A phenylalanine on a loop is the most distinctive residue of this site on an exonuclease from Paenibacillus. Around it lie a second phenylalanine, leucines, valines and several charged side chains. The binder was a 66-residue minibinder that faced them with two helices and a connecting loop. All structures were computed, and every shift in binding described here came from prediction, not measurement.

Target sequence: MLAVIFDVETTYVTVKGEIPEIVEIGACKVNLNPYDPLEAGTDCFQCYTFPEIKGRFGKKTLKFIGLKEEDLGKVVPFREGYDRFMEWIGSELVYFCSWGVDDRKILLEHCRRFDLSQSWLNHYHDIQRPISQLLVKRNQMKLKDAIELAGIEKEGRFHSALVDAINTTKLFVRYYDQLNLRAAIRG

Starting binder: GKSPEEIFEEEVKQMDRESYDELEDLIDTTDDDDEFYKEAEKILMAHYEKRQELEKEYEEAEKEEQ

Predicted structure:
């Protein structure tokens, strides 16, 4: 059994009723059975995807995600990104985690729009809420602030989905015993 | 000569450089967001399609060496 800690980056929504479109998917694997925190964050996934519905693939989005020349091979249509992500995940039973519930909602919406399977996201645990309760007694906090309060050395530049997934994985490992995943896995 | 892998890697590097240069030029020369989106999507989709063609050529070249 694996945990997949994921994050997405999206276009900016400037028109009421517009849906943010995924432009980057980032994720990392953690072995849960047996639990192996030393290997956490060493097996990661990244792709960039086009906004194909009604996106704004403007200068601001490109600057925000920090796309480099060597990353162009990772820039693909969303269906190709989905297929690469499913292939990377593999056939093991997976427990998905993210920093807040919004990234899961956005992924589910894209799966529906592209007529793709979404049942794989049914085994899911938001880790923002339990960690925010531990650190500041609130339901939400910024990933940046949680990293600082946990005393964790920051990985890279925030607002890359890969970098944010890696940093979320560090919080997952740091607070693993408080996330109560063993009860969820057995139940 | 060069192996199929070496040819593929060299062609991908050149293609990435050319597409990246086009994106940088577009950033510098285009102020309209709708025009920028349309042109950026064309550049990136063309890059994706060309990469698919290069990968097919690489796979075919490797089979012929076996």
């Amino acid at each position: 059994m694996l945990a997949v800690i994921f994050d997405v980056e999206t276009t900016y929504v400037t028109v009421k009723g517009e849906i943010p479109e995924i432009v980057e998917i980032g994720a990392c694997k953690v072995n849960l059975n047996p639990y192996d925190p030393l290997e956490a964050g060493t097996d990661c996934f990244q792709c960039y995807t086009f906004p194909e519905i009604k996106g704004r693939f403007g200068k601001k989005t490109l600057k925000f995600i920090g796309l480099k020349e060597e990353d162009l091979g990772k820039v693909v249509p969303f269906r190709e990104g989905y297929d690469r992500f499913m292939e990377w995940i593999g056939s093991e039973l997976v427990y998905f985690c993210s920093w807040g519930v919004d990234d899961r909602k956005i992924l589910l919406e894209h799966c529906r729009r592209f007529d793709l399977s979404q049942s794989w996201l049914n085994h899911y645990h938001d880790i923002q809420r339990p960690i925010s309760q531990l650190l500041v007694k609130r339901n939400q906090m910024k990933l940046k602030d949680a990293i600082e309060l946990a005393g964790i050395e920051k990985e890279g530049r925030f607002h890359s989905a890969l970098v944010d997934a890696i940093n979320t994985t560090k919080l997952f490992v740091r607070y693993y015993d408080q996330l109560n995943l063993r009860a969820a896995i057995r139940g | 000569g060069k192996s199929p892998e070496e040819i593929f890697e060299e062609e991908v590097k050149q293609m990435d450089r050319e597409s990246y240069d086009e994106l940088e030029d577009l950033i510098d020369t285009t102020d309209d967001d709708d025009e920028f989106y349309k042109e950026a999507e064309k550049i990136l989709m063309a890059h994706y399609e060309k990469r698919q063609e290069l990968e097919k050529e690489y796979e075919e070249a490797e089979k012929e060496e076996q």

At the start, the binder's first helix lay against target Lys59, Glu69 and Leu72, and its second covered target Phe50, Arg56, Phe57 and Val75 to Glu80. Each step applied substitutions to the running best and was compared with it.

## Step 1: positions 36 and 48

Phe36Thr with Tyr48Val was predicted to bind worse, and the starting design stayed. Binder Phe36 had rested on target Gly58, Lys59 and Leu62, and Tyr48 on target Val76, Pro77 and Glu80. The variant could not be placed reliably. Short, branched side chains probably covered less surface than the rings, though either substitution could have been responsible.

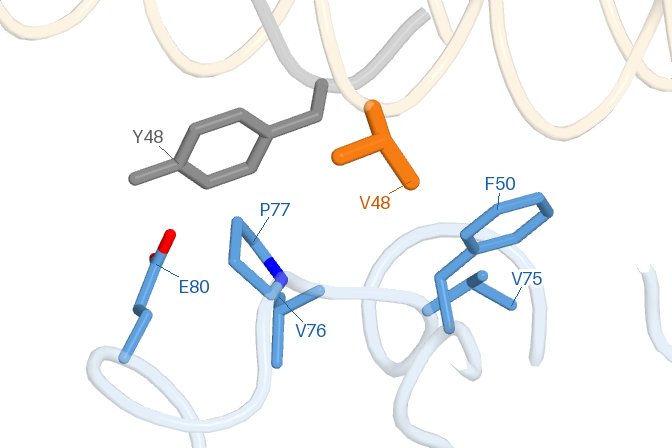
Tyr48Val near target Val76, Pro77 and Glu80, with the old side chain gray, the new one orange and target residues blue. In every panel, a dashed line is a polar contact in that particular model; some don't hold up in repeat predictions, and the text doesn't count them.

## Step 2: positions 13 and 45

Lys13Tyr and Met45Leu made binding less likely, by the model. Binder Lys13 had only grazed target Glu69, while Met45 lay against target Phe50. Leucine may have fitted that ring less well than flexible methionine, but without a dependable pose the cause remained open.

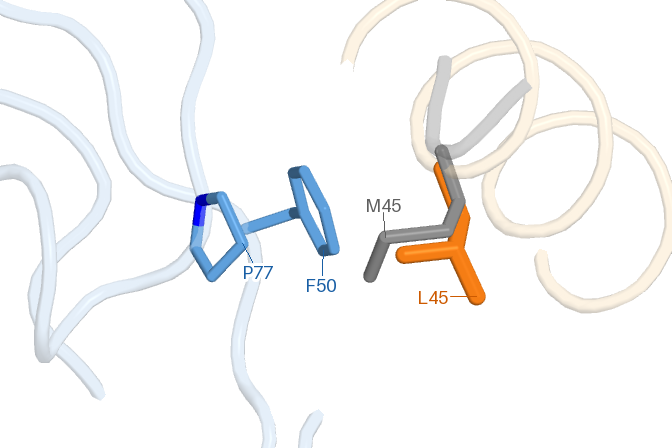
Met45Leu beside target Phe50 and Pro77.

## Step 3: positions 16, 20, 37 and 44

With Asp16Asn, Tyr20Trp, Tyr37Asp and Leu44Phe, the design was expected to be a stronger binder, and it became the running best. Binder Trp20 and Phe44 kept their predecessors' contacts, and both also reached target Leu67, plausibly burying more nonpolar surface. Asn16 stayed on target Leu72.

Binder Tyr37 had hydrogen-bonded to the backbone of target Pro51. Asp37 bonded instead to the backbone of target Phe57 and Gly58, as suits a carboxylate facing amide groups. No substitution could be credited alone.

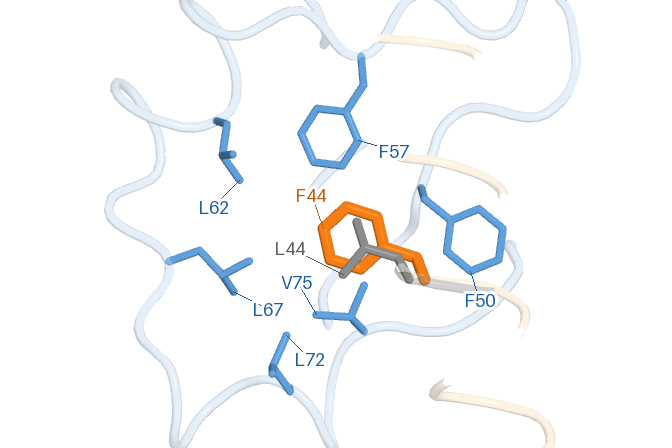
Leu44Phe among target Phe50, Phe57, Leu67 and Val75.

## Step 4: positions 41 and 48

Glu41Phe and Tyr48Phe were favored by the calculation and were carried forward. In the second helix, Phe41 replaced a charge against target Phe50 with an aromatic ring, probably a better partner. Phe48 still lay on target Val76, Pro77 and Glu80, giving up the tyrosine's hydrogen bond to Glu80. Elsewhere, binder Asp33 and Asp37 gained salt bridges to target Arg56.

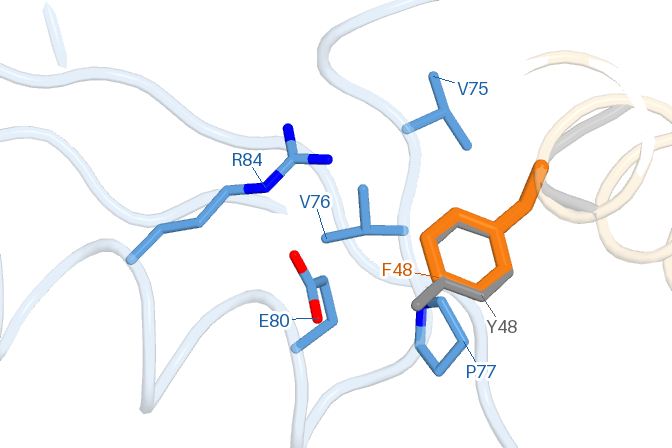
Tyr48Phe next to target Val76, Pro77 and Glu80.

## Step 5: positions 26 and 36

For Leu26Gln with Phe36Gln, predicted binding was much weaker. Binder Leu26 had only skimmed target Lys59, and Gln26 made no lasting contact. Gln36 kept target Lys59 but left Gly58, and binder Thr30 lost its backbone hydrogen bond to Lys59. A flat ring likely suited the glycine and the lysine's hydrocarbon stem better than a polar amide did.

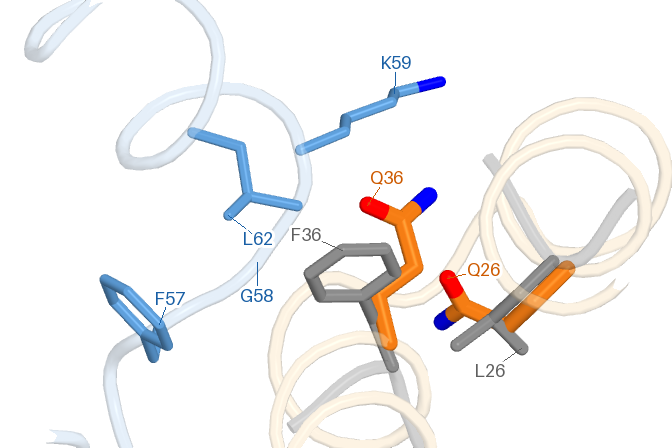
Phe36Gln and Leu26Gln near target Gly58, Lys59 and Leu62.

## Step 6: positions 19 and 27

Ser19Trp and Ile27Trp were strongly disfavored by the calculation. Binder Ser19 had sat at the edge of target Leu72. Ile27 had leaned on target Lys59 and Leu62, with a backbone hydrogen bond to the lysine. The model found no trustworthy arrangement, perhaps because tryptophan was too bulky at one or both of these first-helix positions.

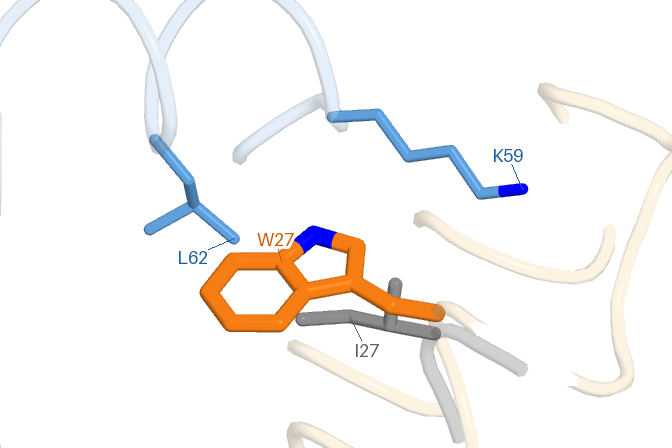
Ile27Trp by target Lys59 and Leu62.

## Step 7: positions 33 and 52

Asp33Glu and Gln52Met left predicted binding about the same and were not kept. Binder Asp33 had formed a salt bridge with target Arg56, which the longer Glu33 hardly reached. Met52, replacing a residue without steady contact, just brushed target Arg84. The lost bridge seemed dispensable, possibly because binder Asp34 and Asp37 also offered negative charge nearby.

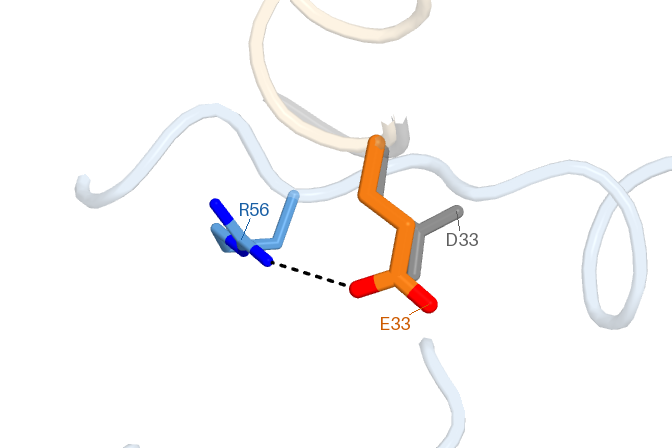
Asp33Glu and target Arg56.

## Step 8: positions 26 and 41

The calculation rated Leu26Trp with Phe41Tyr about level with the running best, which stayed. Like the leucine, binder Trp26 made only glancing contact with target Lys59, so its bulk apparently lay outside the interface. Tyr41 preserved the ring against target Phe50. Binder Asp33 lost its bridge to target Arg56, again without evident cost.

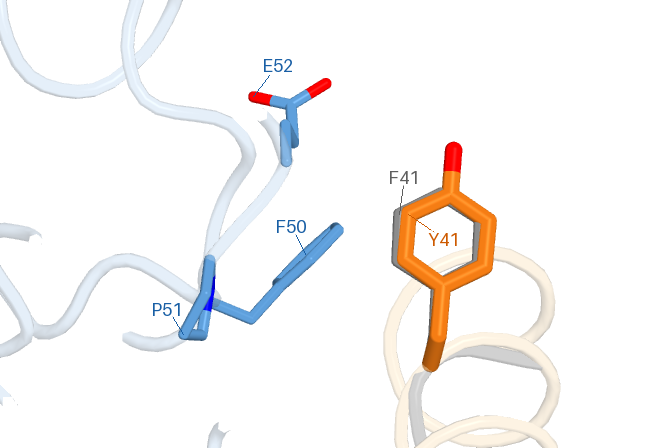
Phe41Tyr near target Phe50, Pro51 and Glu52.

## Step 9: positions 31 and 36

Asp31Asn with Phe36Lys was expected to be a weaker binder. The loop's Asp31 had been in marginal contact with target Lys59, and Asn31 held no steady contact. Lys36 left target Gly58 and Lys59 for Ile65 as the binder shifted, and binder Ile27 lost its backbone hydrogen bond to Lys59. Removing a negative charge and adding a positive one near that lysine may have pushed the binder aside.

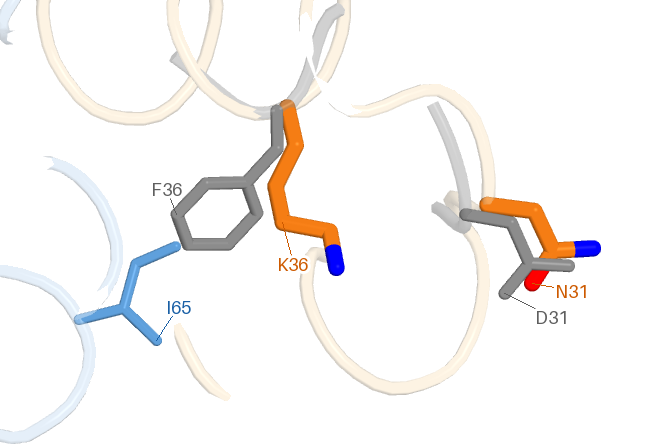
Phe36Lys and Asp31Asn with target Ile65, the old binder laid onto the new pose.

## Step 10: positions 16, 33, 34 and 37

Together, Asn16Tyr, Asp33Tyr, Asp34Trp and Asp37Glu were predicted to bind far worse. Binder Asn16 had touched target Leu72, the aspartates had all paired with target Arg56, and Asp37 had also bonded to the backbone of target Phe57 and Gly58. No credible pose emerged. Stripping much of the charge around the arginine, while lengthening the side chain that met the backbone, was a plausible cause.

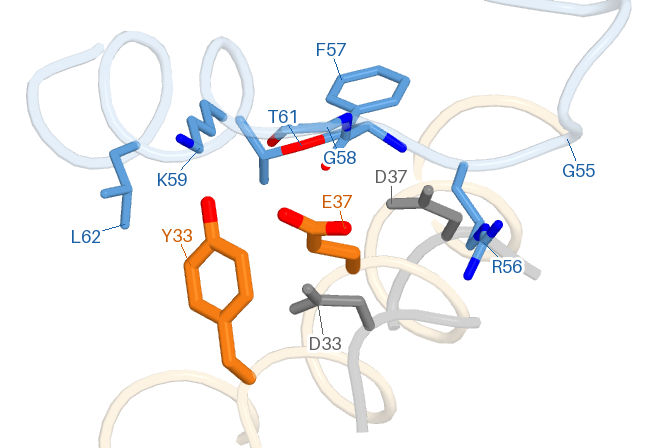
Asp37Glu and Asp33Tyr near target Arg56, Phe57 and Gly58.

## Step 11: positions 27, 36, 41 and 44

Ile27Met, Phe36Met, Phe41Val and Phe44Met gave a design much less likely to bind, by the model. Binder Met27 lacked the isoleucine's hold on target Lys59 and Leu62. Met36 lost target Gly58, and Met44 lost target Leu67. Val41 moved from target Phe50 to Pro51 and Gly55 through Phe57. All the new side chains were hydrophobic, which suggested that the shape of the lost rings mattered too.

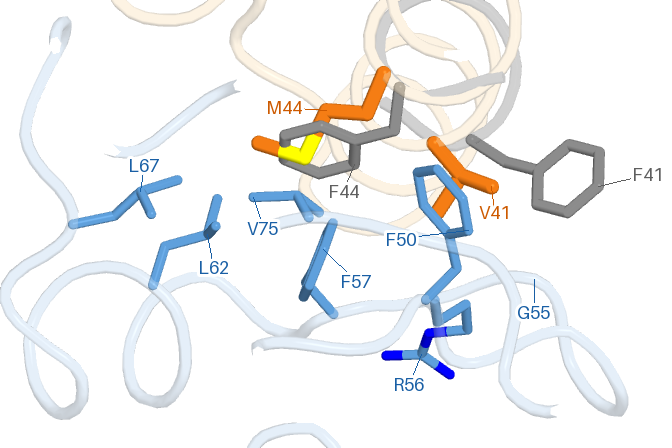
Phe44Met and Phe41Val among target Phe50, Arg56, Phe57 and Leu67.

## Step 12: positions 9, 24, 41 and 44

With Glu9Ala, Glu24Gln, Phe41Tyr and Phe44Leu, the design was predicted to bind about as well and was not adopted. Binder positions 9 and 24 had no stable contact before or after. Tyr41 stayed on target Phe50, and Leu44 kept target Phe50, Phe57 and Val75 but not Leu67. Binder Asp33 and Asp37 lost their bridges to target Arg56. Leucine thus appeared adequate at 44, at least with a ring at 41.

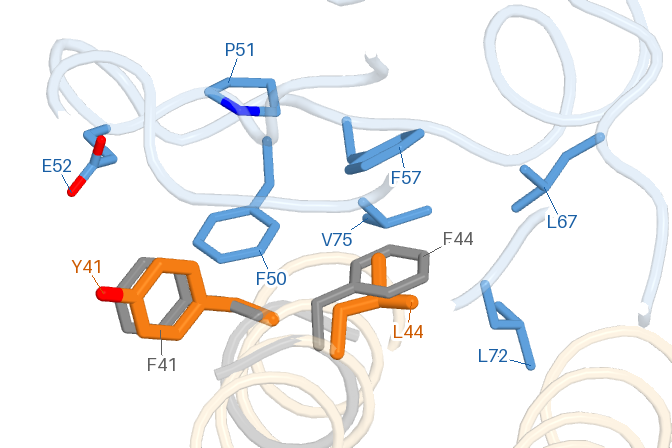
Phe44Leu and Phe41Tyr near target Phe50, Phe57, Leu67 and Val75.

## Step 13: positions 16, 26, 30 and 47

The calculation heavily disfavored Asn16Asp, Leu26Tyr, Thr30Asp and His47Phe. Binder Asn16 and His47 had lain on target Leu72, Thr30 had made a backbone hydrogen bond to target Lys59, and Leu26 had been peripheral. The variant's position was too uncertain for contacts to explain the result. Since the starting design had accommodated Asp16, and step 8 a large ring at 26, suspicion fell more on positions 30 and 47.

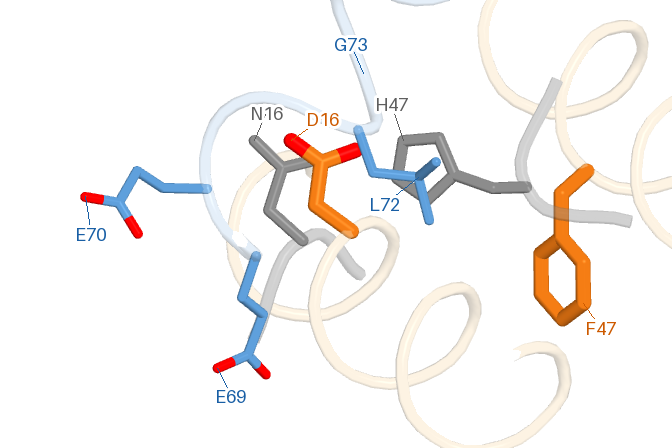
Asn16Asp and His47Phe near target Glu69, Leu72 and Gly73.

## Step 14: positions 17, 19, 23 and 41

Predicted binding was far weaker after Arg17Leu, Ser19Asn, Leu23Gly and Phe41Ile. Binder Arg17 had made a salt bridge and a backbone hydrogen bond with target Glu69. Ser19 had bordered target Leu72, Leu23 had met target Leu62, and Phe41 had covered target Phe50. The model settled on no convincing complex. The lost charge, the lost ring and a helix-weakening glycine could each have contributed.

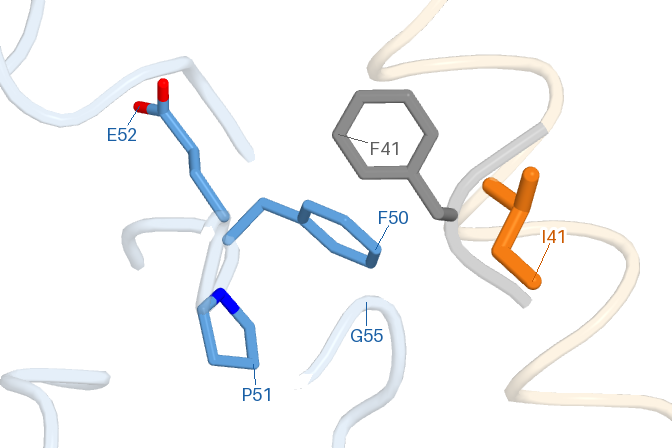
Phe41Ile by target Phe50, Pro51 and Gly55.

## Step 15: positions 19, 27, 33 and 51

Ser19Thr, Ile27Met, Asp33Glu and Arg51Gln were predicted to bind better and gave a new running best. Binder Thr19, a methyl group larger than serine, rested fully on target Leu72. Met27 kept the isoleucine's contacts and extended to target Lys63, while Asp31 regained a salt bridge to target Lys59. Glu33 let go of target Arg56, and position 51 drew back from target Gly73.

Added packing along the first helix may have outweighed these losses. Met27 had lacked steady contact in step 11, so its fit probably depended on its neighbors.

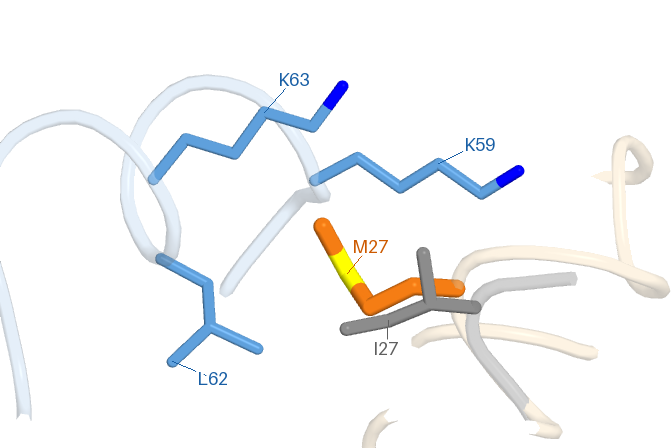
Ile27Met against target Lys59, Leu62 and Lys63.

## What the target wants

The best design overall combined steps 3, 4 and 15. It was predicted to bind far better than the start, and its modelled interface was confident.

Final binder: GKSPEEIFEEEVKQMNRETWDELEDLMDTTDDEDEFDKEAFKIFMAHFEKQQELEKEYEEAEKEEQ

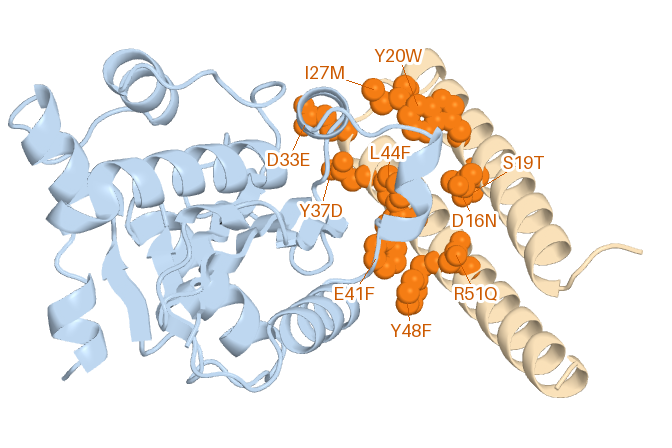
The final complex, with the target pale blue, the binder pale orange and side chains that differ from the start as orange spheres.

The predictions favored a nonpolar face on the binder's second helix: phenylalanine or tyrosine at 41 and methionine at 45 against target Phe50, phenylalanine or leucine at 44 among target Phe50, Phe57 and Val75, and a ring at 48 over target Val76 and Pro77. Every design that replaced binder Phe36, over target Gly58 and Lys59, was disfavored.

On the first helix, they favored Trp20 across target Leu67 to Leu72, a small residue at 19 by target Leu72, and methionine or isoleucine at 27 by target Leu62. The preferred polar partners were binder Asp37 at the backbone of target Gly58, Asp34 at target Arg56, Thr30 and Asp31 at target Lys59, and Arg17 at target Glu69. The salt bridge from position 33 appeared optional.

The calculations argued against short, branched replacements for the rings, tryptophans at 19 and 27, and bulky aromatics in the acidic patch facing target Arg56. Because substitutions always came in groups, these preferences were inferences about each position.